User: What is the target, and how does the starting design sit on it?

Model: The target is an 8-oxo-dGTP diphosphatase from Spirochaetota, and the binder is a nanobody, numbered sequentially along its chain. All structures and binding changes here are computed, with no measurement to confirm them.

User: Here is the target: MNQSIAGIVYTDGKFLVGRRLPGGQMGGRWEFPGGKVEPGETPEQTIVREFREEFALAAEPGECITTVHFENNAGPVVLYAYRVFLSHDEKVTLSEHTDLAWETIDAVEALDLVNSDRLLIPALRKWCLNEPDC

And the starting nanobody: EVQLVESGGGLVQAGGSLRLSCAASGRLPSNLYMGWFRQAPGKERTFVARIIWRGGNTYYADSVKGRFTISRDNAKNTVYLQMNSLKPEDTAIYYCAAWAFTLDFQYKYYWGQGTQVTVSS

Computed backbone of the complex, before any changes:
């Protein structure tokens, strides 16, 4: 089974989302930062690698908030949503997204999200109630 | 905002132990880091250890790994630094710090007043 992660960066009542580069099936849509778990990697290692590669940011994985399942062209996928803490004071660099935004959960739900990330919204809404400023 | 009060510094012989405390007050943001820096006489302030407040993830400077342990007590909003196997080169003013990313990807830091640790032979 293929594994993917979504990194959940949350502060001041808002979630970090990025807009994908144009092109491809989901081009131009919004997503939580993340990517595929590579062979020999844990989801936690994937979070660290993806944030470094996509944003040049150091990241610390926290709890797994939720797990969802979906299918794509390569078969079934399990998607893990992990809390992510940013751990380094570097300028953000975008390599796989055109834009970043900080949005409340309601505003995130209103975005043109990639299909798999929309599955996370109910669990993130519940999780957020236990966090400051939700 | 966040206010920090250190305690627990003092004079200790080499090989001894000491525990520093840092009590935090105010509203603690969800993404807060807390930790310790130290400044030896005539030197710049350097990182010692930190803990992610909500996650509990720890990180240590190489010079203190295996000797120092950072921990937290969520009920007391307090972070501790247990310092074992102390050496004269650990002599410094120890500062509690708290920090978090803001929405514009900058750090906001809060600092304590500092507490002196002196390690004698």
């Amino acid at each position: 089974m293929n594994q993917s992660i979504a990194g959940i960066v949350y502060t001041d009542g808002k979630f970090l989302v990025g807009r994908r580069l144009p092109g491809g099936q989901m081009g131009g849509r919004w997503e939580f930062p993340g990517g595929k778990v590579e062979p020999g990697e844990t989801p936690e290692q994937t979070i660290v690698r993806e944030f470094r590669e996509e944003f040049a940011l150091a990241a610390e994985p926290g709890e797994c908030i939720t797990t969802v399942h979906f299918e794509n062209n390569a078969g079934p996928v399990v998607l893990y949503a992990y809390r992510v803490f940013l751990s380094h004071d570097e300028k953000v660099t975008l390599s796989e997204h055109t834009d970043l935004a900080w949005e409340t959960i309601d505003a995130v739900e209103a975005l043109d999200l990639v299909n798999s990330d929309r599955l996370l919204i109910p669990a993130l809404r519940k999780w957020c109630l236990n966090e400051p400023d939700c | 905002e966040v206010q920090l009060v250190e305690s627990g510094g003092g004079l200790v012989q080499a090989g001894g132990s000491l525990r520093l405390s840092c009590a935090a007050s105010g509203r603690l943001p969800s993404n807060l880091y807390m930790g310790w820096f130290r400044q030896a006489p005539g030197k710049e302030r350097t990182f010692v250890a930190r803990i992610i407040w909500r996650g509990g993830n720890t990180y240590y400077a190489d010079s203190v790994k295996g000797r120092f342990t950072i921990s937290r007590d969520n009920a007391k909003n307090t972070v501790y630094l247990q310092m074992n196997s102390l050496k004269p080169e650990d002599t410094a003013i120890y500062y509690c710090a708290a920090w978090a990313f803001t929405l514009d990807f900058q750090y906001k830091y809060y600092w304590g007043q500092g507490t002196q640790v002196t390690v004698s032979s």

Which loops go where?

Model: CDR1 meets the target's Tyr10, Thr11, Arg83 and the tail from Glu131 to Asp133. CDR2 covers target Phe85 and places arginines beside Glu60 and Glu131. CDR3 lies against target Leu86, Trp102 and the loop containing Ser87 and His88. Each trial swaps binder residues in the parent, meaning the best design so far.

User: The first trial is serine 30 to arginine in CDR1. The serine packs against target Tyr10 and Pro132 and hydrogen-bonds to Arg83 and Glu131. What happens?

Model: The predicted effect is strongly negative, and no reliable binding pose emerges. Arginine is probably too long for this snug site, and would bring positive charge near target Arg83.

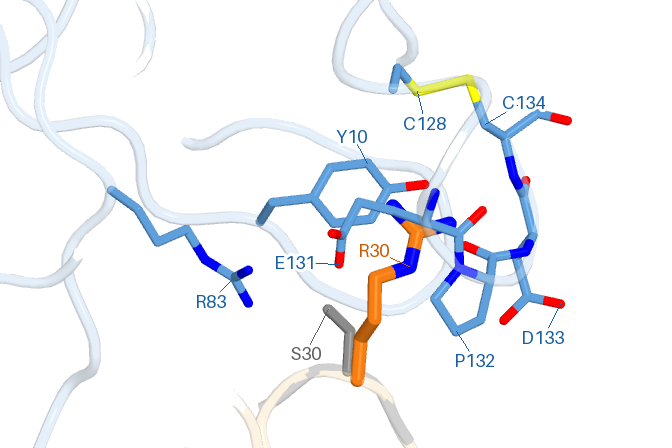
Serine 30 to arginine, overlaid on the parent's pose near target Tyr10, Arg83 and Glu131, with the old side chain gray, the new one orange and target residues blue. These views use one predicted model apiece and draw its polar contacts as dashes; a bond that most other predictions lack is treated as absent in the text.

User: What about tyrosine 33 to phenylalanine with phenylalanine 101 to leucine? Tyr33 touches target Ser87 and hydrogen-bonds to the Leu86 backbone, while Phe101, in CDR3, rests on Leu86.

Model: This is a better predicted binder and becomes the parent. Phe33 keeps the Ser87 contact without the hydrogen bond. Leu101 still meets Leu86 and adds a backbone hydrogen bond to target Thr11. The smaller leucine may let the loop settle, though either swap could be responsible.

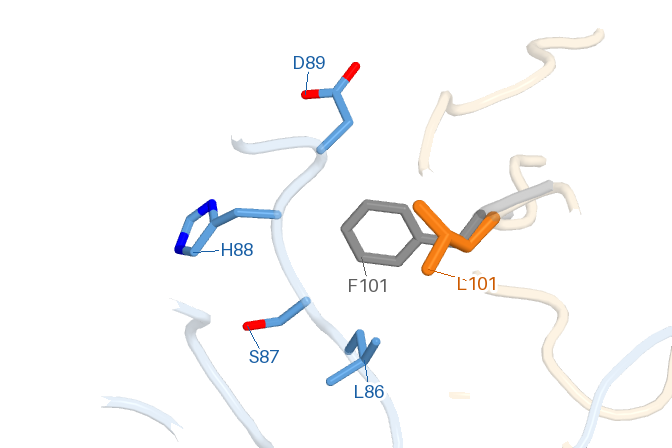
Phenylalanine 101 to leucine, near target Leu86 and Ser87.

User: Next are arginine 27 to tyrosine and methionine 34 to isoleucine. Arg27 forms a salt bridge with target Asp133, and Met34 has no lasting contact.

Model: Predicted binding is about the same, so the parent stays. Tyr27 packs against target Pro132 and Asp133 and hydrogen-bonds to the latter, perhaps making up for the salt bridge. Ile34 also stays clear of the target.

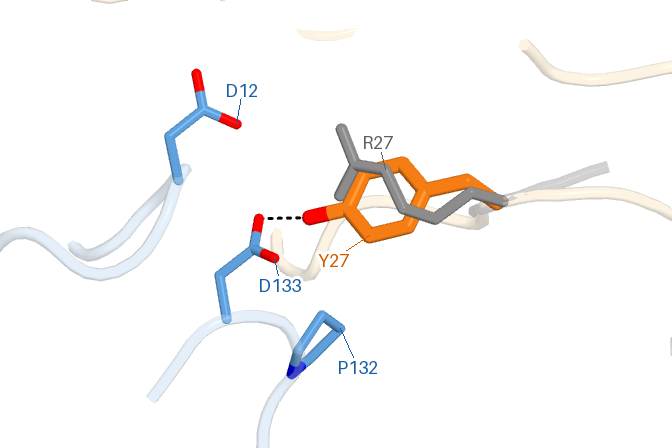
Arginine 27 to tyrosine, near target Pro132 and Asp133.

User: And tyrosine 107 to asparagine in CDR3? The tyrosine lies along target Ser87, His88 and Asp89, hydrogen-bonding to the backbone from Leu86 to His88.

Model: That is expected to reduce affinity. Asn107 touches only Asp89 and makes none of those bonds. A short polar side chain apparently cannot cover this loop.

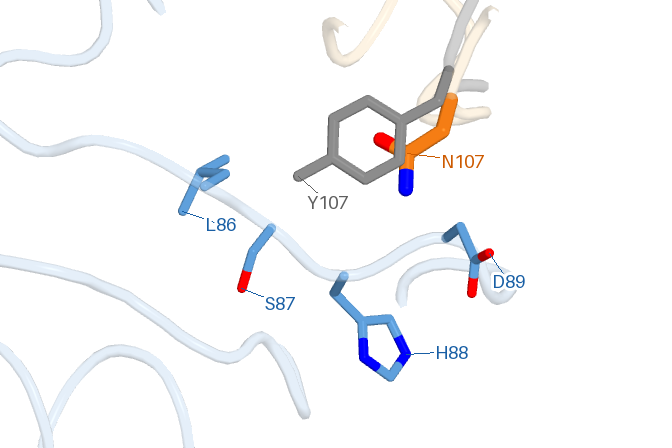
Tyrosine 107 to asparagine, beside target Leu86 through Asp89.

User: Suppose we swap arginine 50 to lysine and glutamine 106 to lysine. Arg50, in CDR2, forms a salt bridge with target Glu60, and Gln106 grazes Asp89.

Model: The result is a poorer predicted binder. Lys50 only brushes target Glu60 and Ser87, and Lys106 finds no stable partner. Binder Asn57 loses its hydrogen bond to Glu60, though binder Tyr59 gains one. Arginine's reach may matter as well as its charge, but the swaps are not separated.

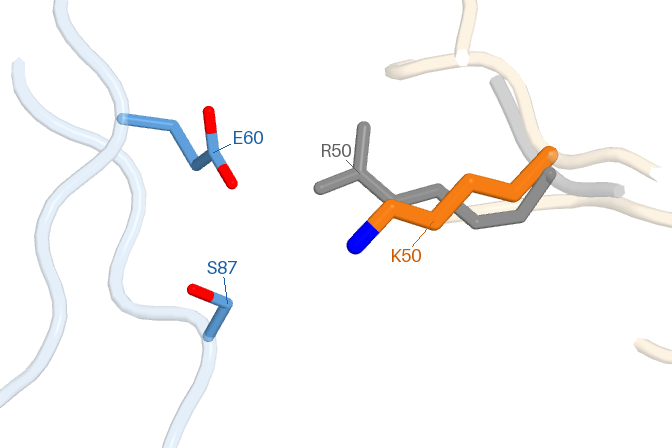
Arginine 50 to lysine, near target Glu60 and Ser87.

User: How about isoleucine 52 to asparagine with glycine 55 to tyrosine? Ile52 packs against target Glu60 and Phe85, which Gly55 only skims.

Model: The pair is expected to reduce affinity sharply, and no dependable pose is found. Asparagine removes a hydrophobic partner for Phe85, while tyrosine may crowd it. Either could disrupt CDR2.

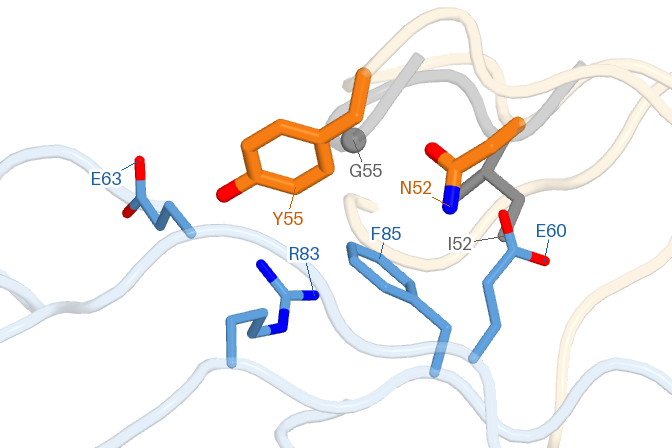
Isoleucine 52 to asparagine and glycine 55 to tyrosine, near target Glu60 and Phe85.

User: What does arginine 27 to tyrosine do alone, replacing that salt bridge to target Asp133?

Model: The predicted effect is roughly neutral, and the parent stands. Tyrosine again lies against target Pro132 and Asp133 and hydrogen-bonds to Asp133, so positive charge seems optional here.

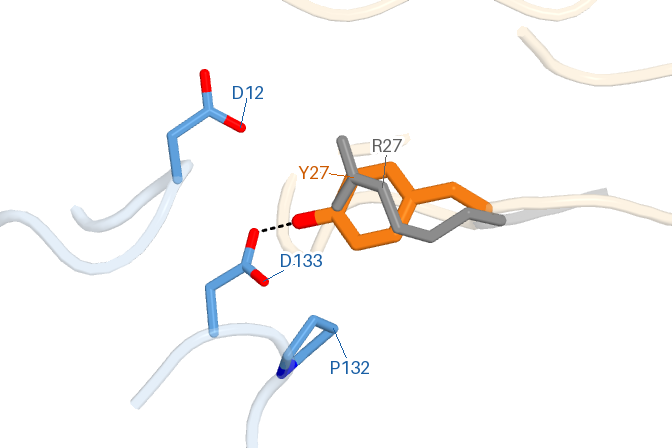
Arginine 27 to tyrosine as a single swap, beside target Pro132 and Asp133.

User: And glutamine 106 to threonine, where the glutamine just brushes target Asp89?

Model: Expected affinity hardly moves, so the swap is not kept. Thr106 makes no persistent contact, suggesting that the glutamine contributes little.

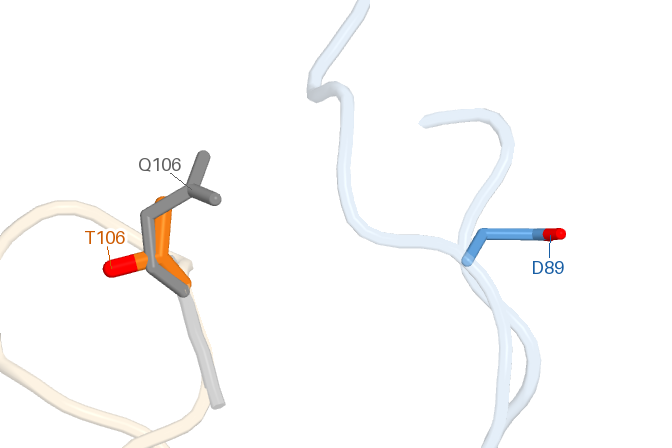
Glutamine 106 to threonine, near target Asp89.

User: Now come isoleucine 52 to leucine and tyrosine 107 to isoleucine. Ile52 touches target Glu60 and Phe85, and Tyr107 packs and hydrogen-bonds along the Leu86 to Asp89 stretch.

Model: This is a much poorer predicted binder. Leu52 keeps Phe85 but loses Glu60, and Ile107 touches the loop without hydrogen bonds. Binder Ser30, Arg54 and Phe105 each lose a packing partner too, so the altered shapes may disturb the wider fit.

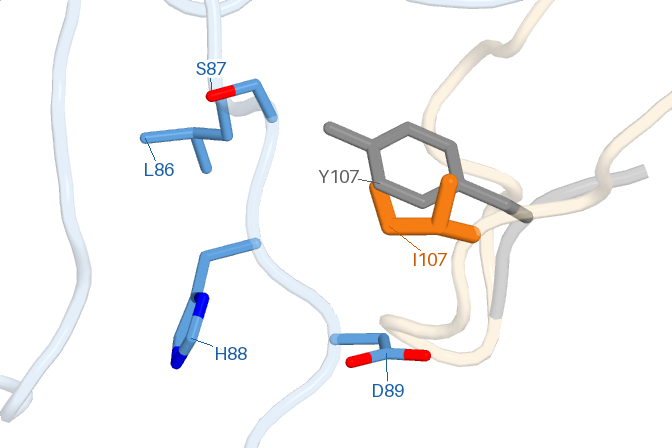
Tyrosine 107 to isoleucine, beside target Leu86 through Asp89.

User: What of leucine 101 to phenylalanine and leucine 103 to phenylalanine? Leu101 packs against target Leu86 and Leu103 against Trp102, with their backbones bonded to Thr11 and Trp102 respectively.

Model: The predicted effect is markedly negative, despite broader contact. Phe101 adds packing with target Val9, Thr11 and Trp102, and Phe103 with Thr11, Asp12 and Lys14. However, the backbone bond to Thr11 goes, binder Ser30 loses its bond to target Glu131, and binder Arg54 nears the like-charged target Arg83. Two rings may shift the whole nanobody.

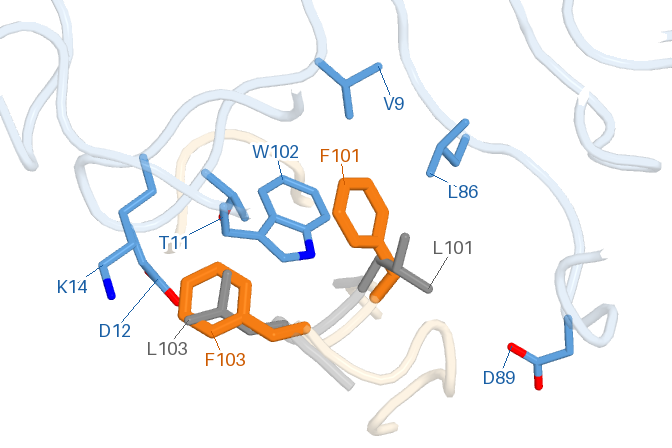
Leucine 101 to phenylalanine and leucine 103 to phenylalanine, near target Thr11, Leu86 and Trp102.

User: Consider arginine 27 to threonine with phenylalanine 33 to tyrosine. Arg27 pairs with target Asp133, and Phe33 rests on Ser87.

Model: Together they are expected to reduce affinity. Thr27 loses touch with the target, while Tyr33 hydrogen-bonds to the backbone of target Leu86 and Ser87. Threonine may be too short to reach the tail, or the hydroxyl's bonds may not repay the cost of shedding water.

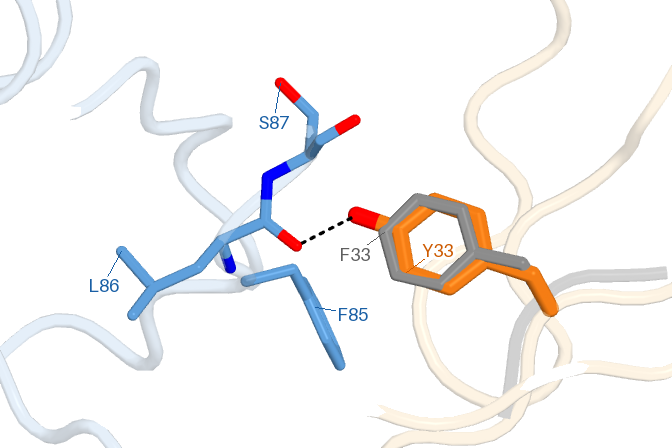
Phenylalanine 33 to tyrosine, near target Leu86 and Ser87.

User: Then there is arginine 54 to tyrosine with tyrosine 107 to histidine. Arg54 lies on target Phe85 and forms a salt bridge with Glu131, while Tyr107 lines Leu86 through Asp89.

Model: The variant is a poorer predicted binder. Tyr54 trades both partners for target Pro132, and binder Ser30 loses hydrogen bonds to target Arg83 and Glu131. His107 still packs on the loop and bonds to Leu86 and Asp89, so I suspect position 54, without proof.

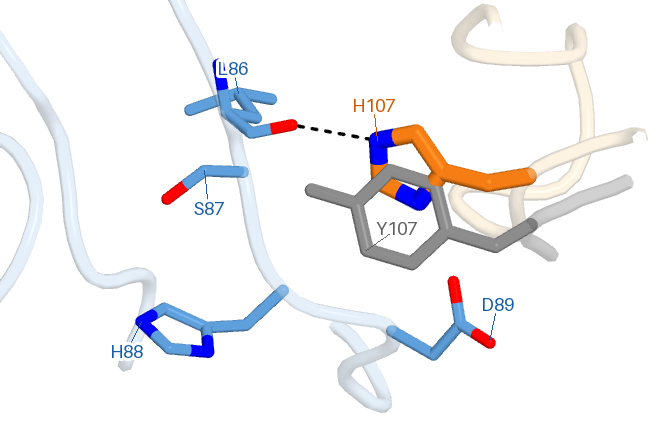
Tyrosine 107 to histidine, beside target Leu86 through Asp89.

User: What follows from asparagine 31 to serine and glycine 55 to alanine? Asn31 hydrogen-bonds to target Thr11, and Gly55 scarcely reaches Phe85.

Model: The predicted effect is positive, and both swaps enter the parent. Ser31 keeps the Thr11 bond, Ala55 packs against Phe85, and binder Leu101 gains packing with target Thr11 and Trp102. The methyl may fill a gap while the smaller serine allows a closer approach, though their shares are unknown.

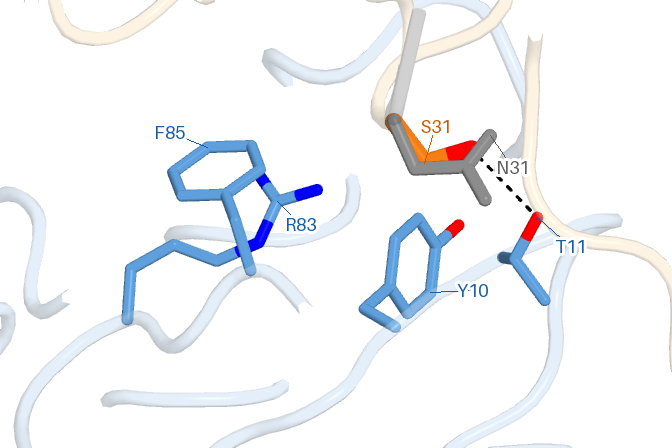
Asparagine 31 to serine, near target Tyr10 and Thr11.

User: How do proline 29 to phenylalanine and arginine 54 to phenylalanine fare? Pro29 grazes target Pro132 and Asp133, and Arg54 engages Phe85 and Glu131.

Model: They are expected to reduce affinity greatly. Phe29 still only grazes the tail, and Phe54 shifts to Pro132, as tyrosine did. Losing the Glu131 salt bridge is a plausible cause, although removing proline could also loosen CDR1.

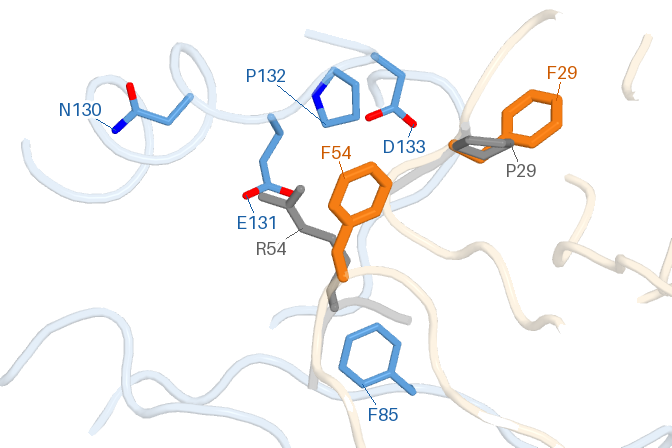
Proline 29 to phenylalanine and arginine 54 to phenylalanine, near target Phe85, Glu131 and Pro132.

User: What about tyrosine 107 to isoleucine alone? In this parent, tyrosine packs against target His88 and Asp89 and bonds to the Leu86 backbone.

Model: Here the predicted effect is negative. Ile107 touches Ser87 and His88 but loses Asp89 and the hydrogen bond. A branched side chain may suit this surface less than a flat ring.

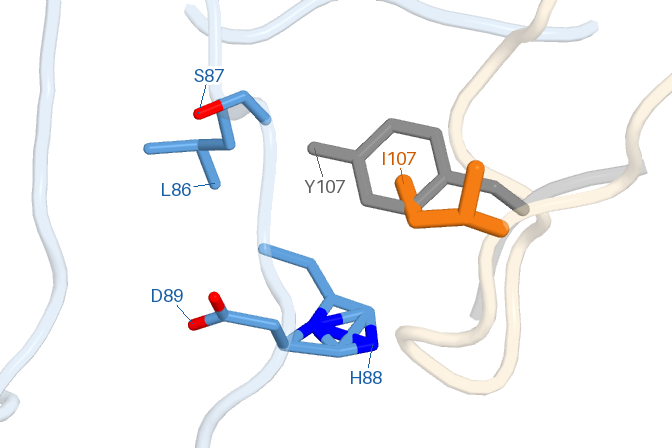
Tyrosine 107 to isoleucine as a single swap, beside target Ser87, His88 and Asp89.

User: Take alanine 55 to glycine with leucine 103 to glycine. Ala55 touches target Phe85, while Leu103 packs against Asp12 and Trp102 and bonds to Trp102 through its backbone.

Model: That gives a far poorer predicted binder. Gly55 hardly reaches Phe85, and Gly103 retains only the backbone bond. Both sites lose hydrophobic packing, and the glycines probably make the loops floppier.

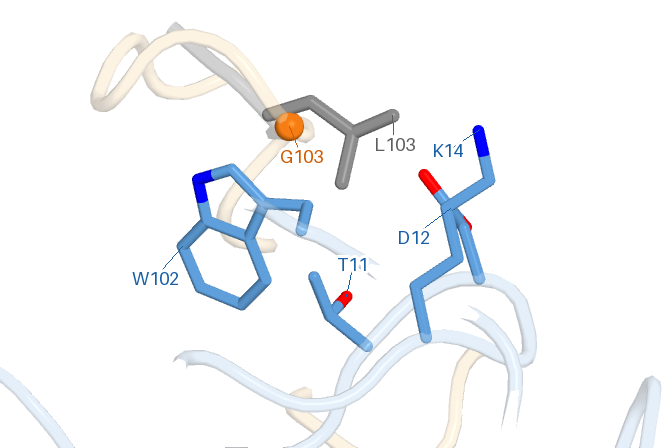
Leucine 103 to glycine, near target Asp12 and Trp102.

User: And tyrosine 107 to phenylalanine? The tyrosine again has its bond to target Leu86 and its packing with His88 and Asp89.

Model: This swap is expected to enhance affinity and joins the parent. Phe107 covers target Ser87, His88 and Asp89, and binder Phe105 gains contact with target Leu57. The hydrogen bond is evidently dispensable, and the ring may sit better without the hydroxyl.

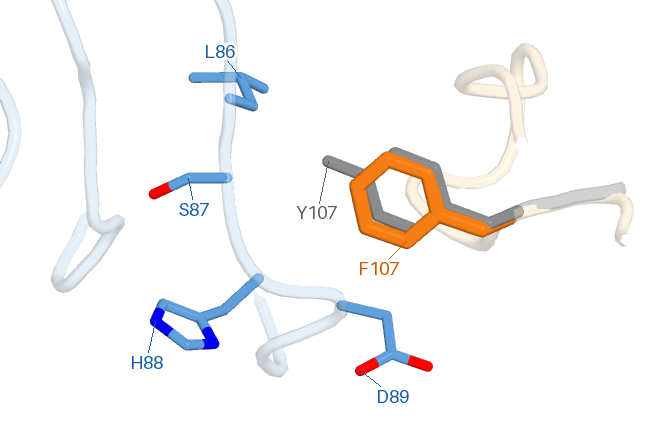
Tyrosine 107 to phenylalanine, beside target Ser87, His88 and Asp89.

User: What happens with phenylalanine 107 to glycine, where the ring spans target Ser87 through Asp89?

Model: The predicted effect is heavily negative. Gly107 merely brushes His88. Binder Trp99 picks up target His88 and binder Phe105 gains a backbone bond to Asp89, but these apparently cannot replace the ring.

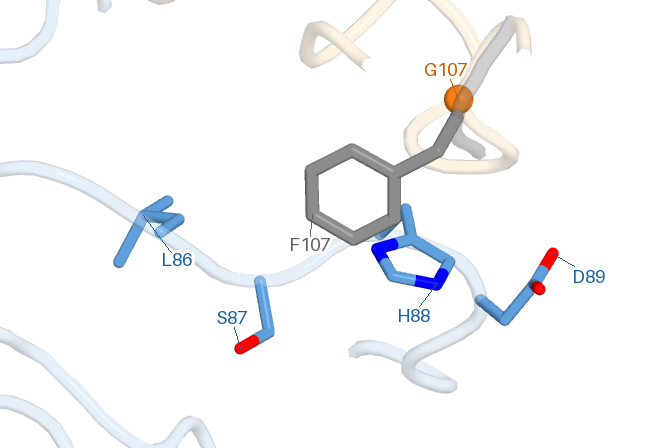
Phenylalanine 107 to glycine, beside target Ser87, His88 and Asp89.

User: Which design comes out best overall?

Model: The one carrying Ser31, Phe33, Ala55, Leu101 and Phe107. It is a far better predicted binder than the start, with a confidently modelled interface.

Its sequence is: EVQLVESGGGLVQAGGSLRLSCAASGRLPSSLFMGWFRQAPGKERTFVARIIWRAGNTYYADSVKGRFTISRDNAKNTVYLQMNSLKPEDTAIYYCAAWALTLDFQFKYYWGQGTQVTVSS

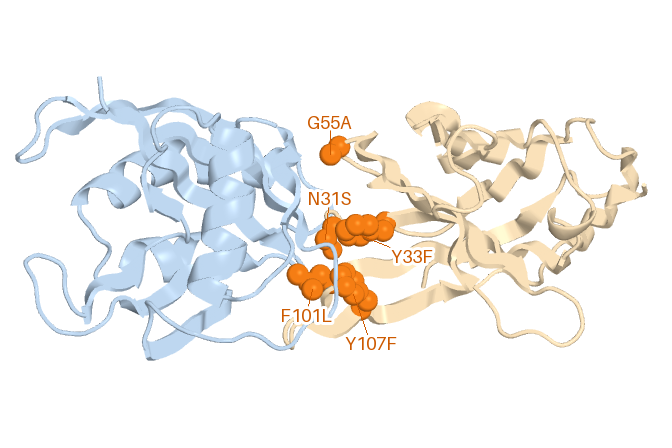
The final complex, with the target pale blue, the binder pale orange and side chains that differ from the start as orange spheres.

User: So what does this target want from a binder?

Model: The predictions favor well-fitted hydrophobic contacts in CDR3. That means phenylalanine at 107 over the target's Ser87 to Asp89 loop, and leucines at 101 and 103 against target Trp102. Binder Phe105, never swapped, sits among target Leu16, Leu57, Leu86, Val92, Leu100 and Trp102.

In CDR2 they favor Ile52 and Ala55 against target Phe85, flanked by Arg50 and Arg54 pairing with target Glu60 and Glu131. In CDR1 they favor small hydrogen-bonding serines at 30 and 31, with phenylalanine at 33. Position 27 accepts arginine or tyrosine, and 106 tolerates threonine.

They disfavor arginine at 30 and short or branched side chains at 107. Evidence from paired swaps, which is less certain, also argues against replacing Ile52 or the CDR2 arginines, tyrosine at 55, rings at both 101 and 103, and glycine at 103. Shape appears to matter more here than simply adding contacts or hydrogen bonds.